The target is RelE, an addiction module toxin from Campylobacterota: MAKIEYIPNFAKKIKKLNKKNKNLLNDIKELVKVLEKEPTTGIFLGNDIYKIRIANSSKHIGKRGGFRVITYYVDENEIIYLIEMYEKNSIENISIKKLTEIIEKEIINN

The starting design is an 85-residue minibinder: SELEKEMEEILKKMLKKLQADPNAKKSAINVDEALLAEGDDPFGSIKVLLMMFGENPVFKEVYGKYKDKIEKLMKEHAEEEAKKQ

The predicted pose of the binder on its target:
């Protein structure tokens, strides 16, 4: 099973989201269970980056309107990095360029 | 609040110990003090750290040194929040 790693950018985002979403950490725990069994869960965006839609259980919002979680997975290492998280309304399309910059800073050049 | 200041101080000490510990980096504990940025929620921060690293042996050793104080502050904070309801 693949190992989950959290990066600083992700930690900051879930801390901020947790202020307004009391059940957020449980939503993340459920996602982690899915990812450990299926590391490529979600929509492939290229550059080993995936986007996953999850429900917002705190507000009773389904996957369509809930959160987006961005992962980085390189099969060679069997490590799934959780890199970014946001609500549908706050960031509609985070760019691959921005995601790549985060990955280089916090994973590759760390 | 006084509870938030006490928790923030404890978290700063914990993060400093984790950042200085070469075993923490080898164990994939990657945290920075930005988690405690200005106007911050230290009670939210500790919940996030426990979710992310609570079962990590390196984290557990450092956390164990402050566990009693942290749990006391979390209980007192929860009681204060309940009174505001």
């Amino acid at each position: 099973m693949a190992k989950i790693e959290y990066i600083p950018n992700f930690a900051k985002k879930i801390k901020k989201l947790n202020k307004k979403n009391k059940n957020l950490l449980n939503d993340i725990k459920e996602l982690v269970k899915v990812l450990e069994k299926e590391p490529t869960t979600g929509i492939f965006l290229g550059n080993d980056i995936y986007k996953i839609r999850i429900a917002n259980s705190s507000k009773h919002i389904g996957k369509r309107g809930g959160f987006r979680v961005i992962t980085y997975y390189v099969d060679e290492n069997e490590i799934i990095y959780l890199i970014e998280m946001y609500e549908k309304n706050s960031i509609e399309n985070i760019s691959i360029k921005k995601l790549t910059e985060i990955i280089e800073k916090e994973i590759i050049n760390n | 609040s006084e509870l938030e200041k006490e928790m923030e101080e404890i978290l700063k000490k914990m993060l400093k110990k984790l950042q200085a510990d070469p075993n923490a980096k080898k164990s994939a504990i990657n945290v920075d003090e930005a988690l405690l940025a200005e106007g911050d929620d230290p009670f939210g921060s500790i919940k996030v750290l426990l979710m992310m690293f609570g079962e990590n042996p390196v984290f557990k050793e450092v956390y164990g040194k402050y566990k009693d104080k942290i749990e006391k502050l979390m209980k007192e904070h929860a009681e204060e929040e309940a009174k505001k309801q």

The site centers on a RelE helix carrying A11, I14 and the lysines K12 and K15. The binder's second helix lies against target P8, A11, K12 and K15. Its third helix sets V48, M51 and M52 on a hydrophobic patch that includes target Y6, I14, L25 and I28, while binder D40 forms a salt bridge with target K15. All structures and binding outcomes here are computed predictions, not measurements.

The first design makes the replacement L35F in helix 2 and outperforms the start in silico by a wide margin. Like leucine, phenylalanine rests on target A11 and K15 and keeps a backbone hydrogen bond to K15, but the larger ring may cover this surface better. Binder S45 and V48 let go of target K15, and V48 reaches target N18. This becomes the current lead.

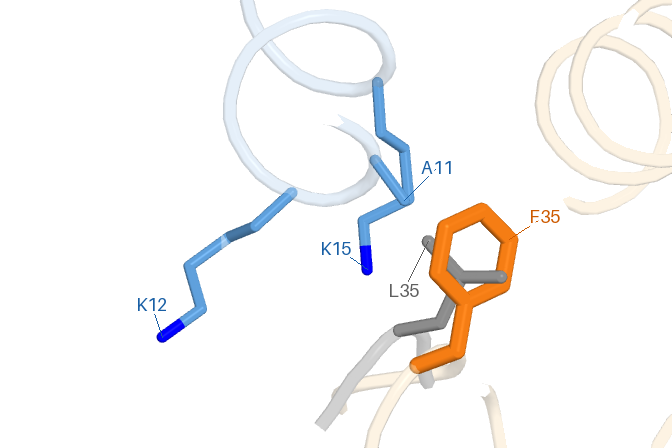
L35F beside target A11, K12 and K15, with the old side chain gray, the new one orange and target residues blue. The close-ups each come from a single predicted structure, whose polar contacts are dashed; the description keeps to bonds found in a majority of the models.

Combining F35W with M51Y in helix 3 is predicted to diminish binding. Both residues keep their partners, and they add hydrogen bonds to the target's A11 backbone and Y6, respectively, while binder A28 loses target E5. The extra bulk may cost more than the bonds return, though neither replacement can be singled out.

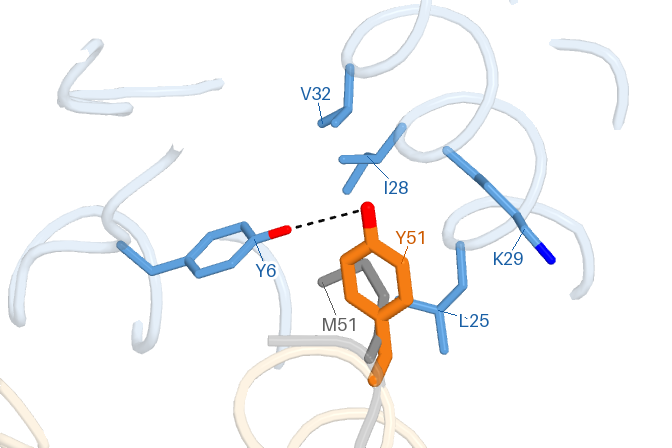
M51Y among target Y6, L25, I28, K29 and V32.

E38M, in helix 2, underperforms badly in silico. The glutamate has no consistent target contact in the current lead, yet with methionine the binder cannot be placed reliably. The contacts do not explain why.

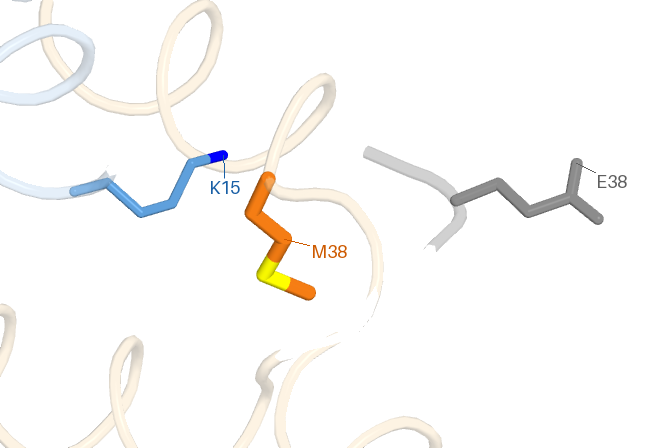
E38M near target K15, overlaid on the earlier design's pose.

The loop replacement K25V sharply diminishes predicted binding. The lysine leans on target N110, whereas valine finds no lasting partner, perhaps because it is too short. A new contact between binder V48 and target L25 does not compensate.

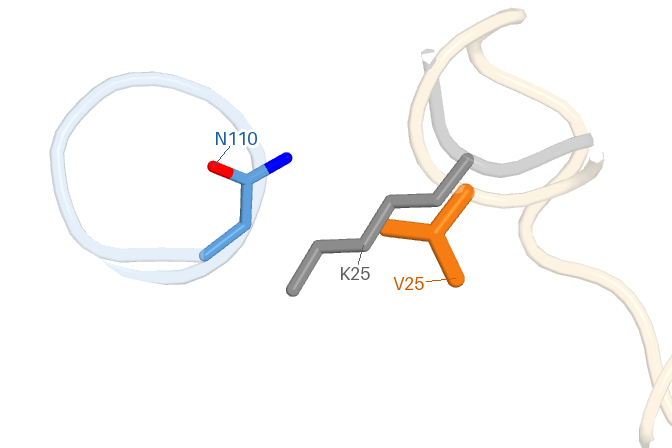
K25V with target N110.

A design pairing F35D with V48L in helix 3 underperforms the current lead in silico. Aspartate trades target A11 and K15 for K12, while leucine keeps target I14 and swaps N18 for K15 and L25. Target K15 gains hydrogen bonds with binder L36, E38 and S45 but loses its salt bridge to binder D40. The cost could come from either replacement.

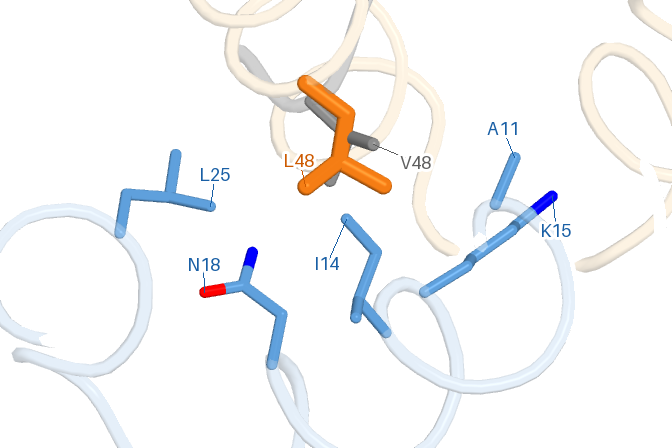
V48L among target A11, I14, K15, N18 and L25.

Together, A28D in helix 2 and D40F in the following loop are predicted to diminish binding greatly, and no dependable complex emerges. Either could be responsible: A28D puts an acid where alanine touched the acidic target E5, and D40F removes the charge that paired with target K15 and K19.

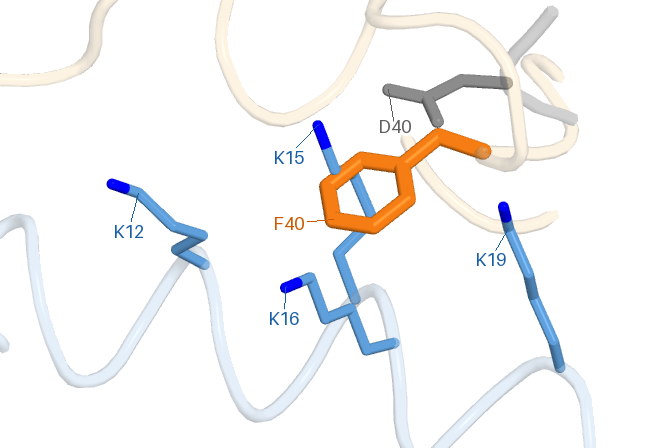
D40F on the earlier design's pose, with target K12, K15, K16 and K19.

With K25L, the design falls far short of the current lead in silico. Where lysine met target N110, leucine leaves the whole binding arrangement uncertain. Taken with valine, this suggests that the loop position prefers a long, charged side chain to a hydrophobic one.

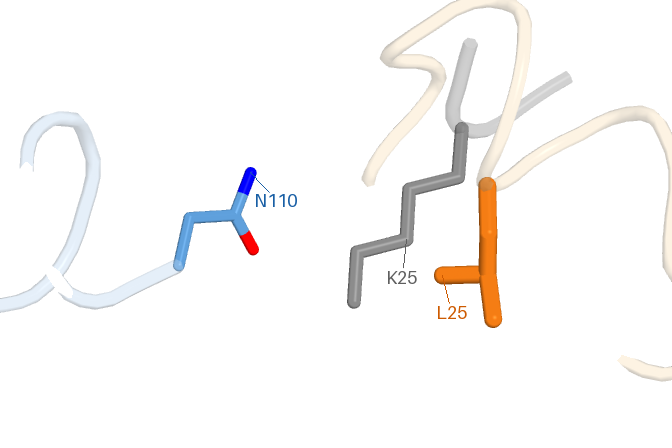
K25L with target N110.

Predicted binding drops steeply when D40E is joined by M52W in helix 3. Glutamate keeps the charge facing target K15 and K19 but changes its reach, and tryptophan may crowd target Y6 and A11, where flexible methionine sat. The modelled complex is too uncertain to distinguish these explanations.

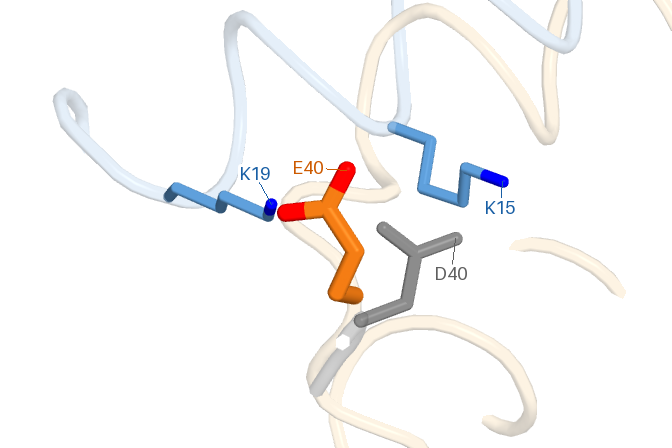
D40E on the earlier design's pose, with target K15 and K19.

V31M, in helix 2, strongly underperforms in silico. Valine grazes target A11, and methionine only brushes target P8 instead. The longer chain adds no firm packing, but such faint contacts hardly account for the size of the loss.

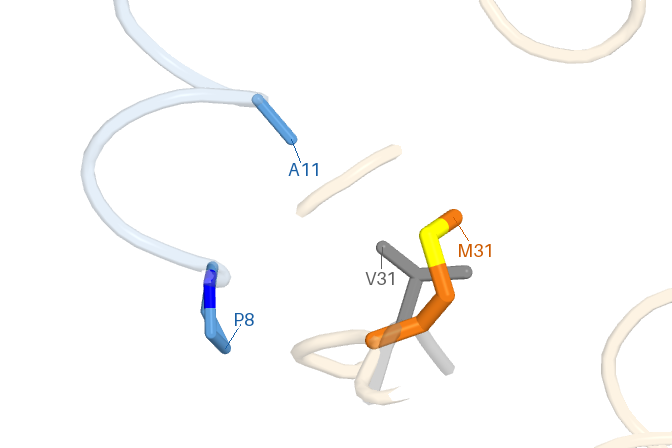
V31M beside target P8 and A11.

The next design combines L36A in helix 2 with M52H, and predicted binding is much diminished. The binder has no trustworthy docked position. Alanine shortens a leucine that skimmed target K15, while the more polar histidine may suit target Y6 and A11 less well than methionine does.

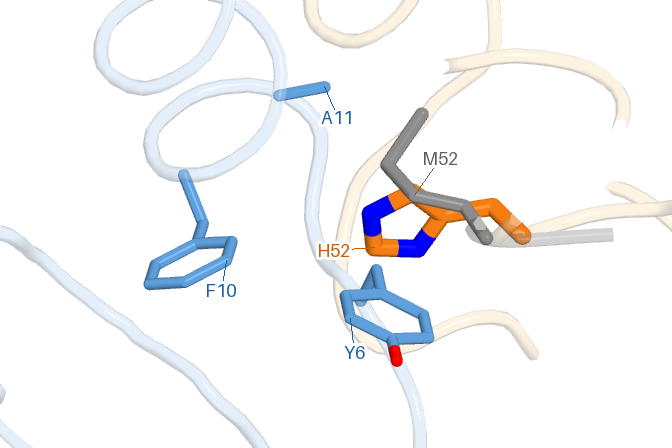
M52H on the earlier design's pose, with target Y6, F10 and A11.

A28M also underperforms heavily in silico. Alanine sits against target E5, but methionine makes only glancing contact with target E5 and Y81. A small side chain may let helix 2 approach more closely in this pose.

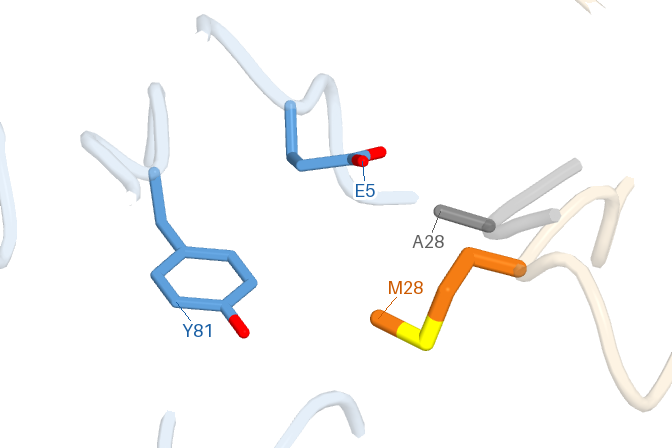
A28M with target E5 and Y81.

V31I together with K65E in helix 4 is predicted to boost binding. Position 31 loses its faint touch on target A11, position 65 has no regular partner before or after, and binder V48 gains target L25. Subtle repacking or a more negative charge toward this lysine-rich target could help, but the two effects are not separated. Both replacements join L35F in the current lead.

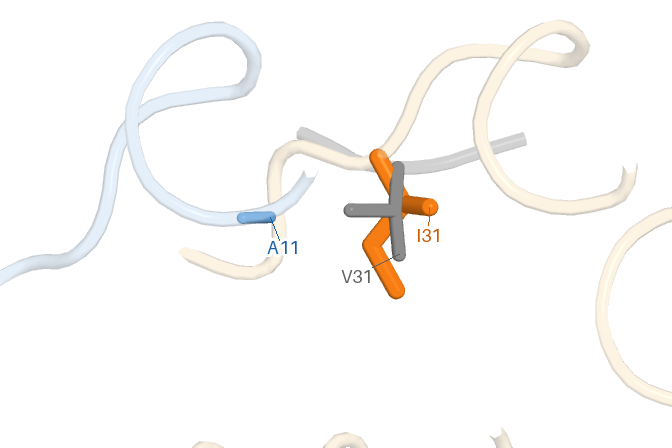
V31I near target A11.

The loop replacement D21N underperforms this new lead in silico. Neither aspartate nor its neutral counterpart holds a target contact, so the interface offers no direct explanation.

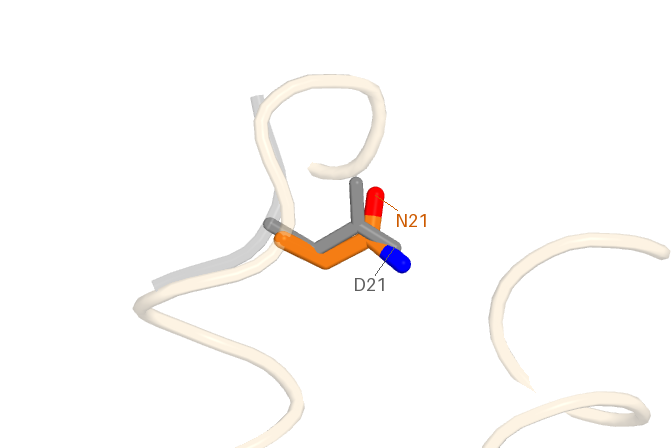
D21N, with no target residue close enough to draw.

D32L, in helix 2, gives a large boost to predicted binding. Aspartate only grazed target P8, and leucine has no persistent contact, but the binder shifts on the target. Binder K25 now forms a salt bridge with target E5, binder N30 leaves target P8 to hydrogen-bond with N110, and binder I31 meets target Y6. Binder A28 loses target E5, and F35 loses its backbone hydrogen bond. The benefit therefore appears indirect, coming from the new pose. D32L is carried forward.

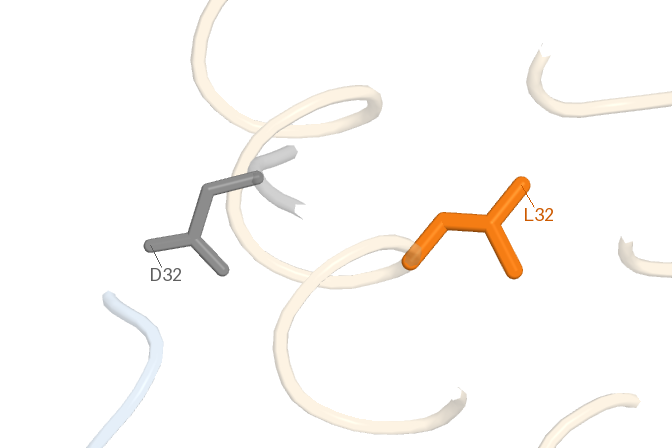
D32L, with the old binder laid onto the new pose and no target residue close enough to draw.

F35A leaves predicted binding about level with the current lead, which stays in place. The ring's packing on target A11 and K15 disappears, as does binder E38's on target K12. New contacts may compensate: binder V48 covers target A11, binder S27 hydrogen-bonds to target E5, and binder D41 forms a salt bridge with target K19.

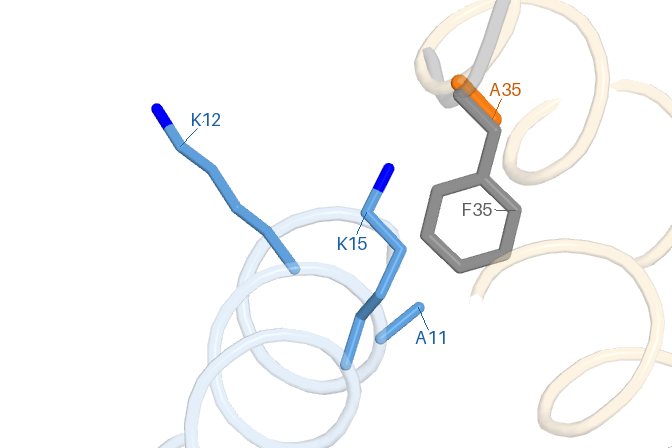
F35A beside target A11, K12 and K15.

F35T likewise roughly matches the current lead in silico and is not kept. Threonine exchanges the ring's packing for a hydrogen bond to target K15, and binder V48 again picks up target A11. The phenylalanine that helped so much earlier seems dispensable in this pose.

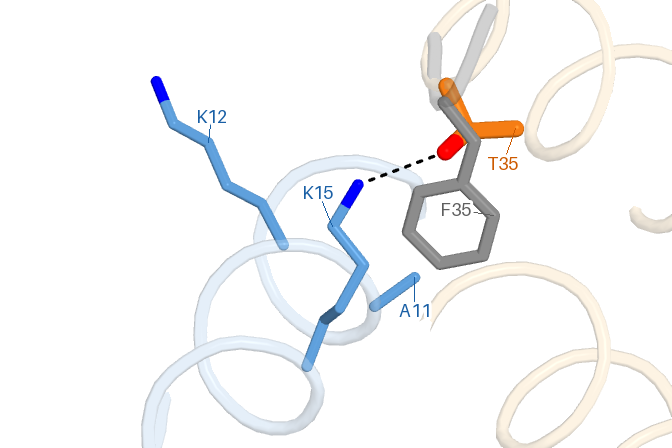
F35T beside target A11, K12 and K15.

Making N30D and E38K together in helix 2 produces little change in predicted binding, so the lead stands. Aspartate preserves the hydrogen bond to target N110. Lysine gives up glutamate's contact with target K12 and salt bridge to K15, a loss perhaps offset by a new hydrogen bond from binder K26 to target N110.

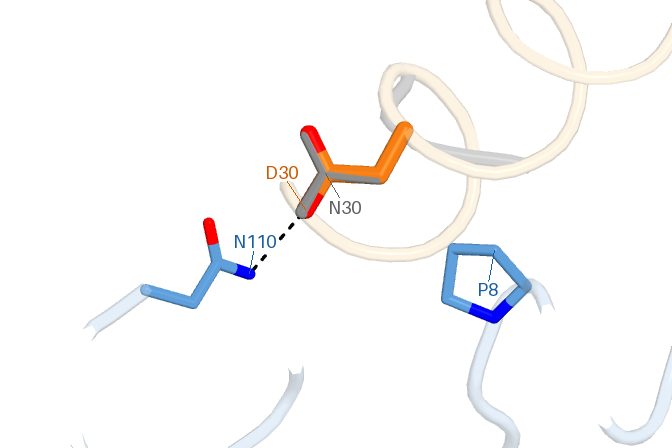
N30D with target P8 and N110.

The best design overall carries L35F, V31I, K65E and D32L, and far outperforms the start in silico, with a confidently predicted interface: SELEKEMEEILKKMLKKLQADPNAKKSAINILEAFLAEGDDPFGSIKVLLMMFGENPVFKEVYGEYKDKIEKLMKEHAEEEAKKQ

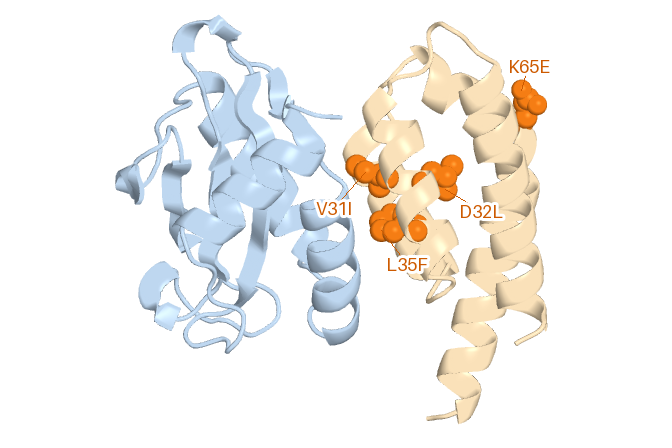
The whole final complex, with the target pale blue, the binder pale orange and side chains that differ from the start as orange spheres.

The predictions favor a binder with a hydrophobic center and a polar rim. In the center, binder I31 covers target Y6, I7, P8 and A11, and binder V48 meets target I14 and K15. Binder M51 lies on target L25, I28 and K29, and binder M52 on target Y6, F10, A11 and I14. Branched aliphatic side chains at 31 and 48 and flexible methionines at 51 and 52 are the best-supported choices. Phenylalanine at binder position 35 is favored over leucine in the starting design, though alanine and threonine do about as well once the pose shifts.

At the rim, the favored design pairs binder K25 with target E5 and binder N30 with target N110. It surrounds target K15 and K19 with the acidic or polar binder residues E38, D40, D41 and S45, although lysine at 38 is tolerated alongside N30D. Leucine at binder position 32 and aspartate at 21 are preferred even without steady contacts.

The predictions argue against valine or leucine at binder position 25 and methionine at 28, 31 or 38, all tested before the shift. Rings at 40, 51 or 52 also look risky, though each was tried only with a second replacement.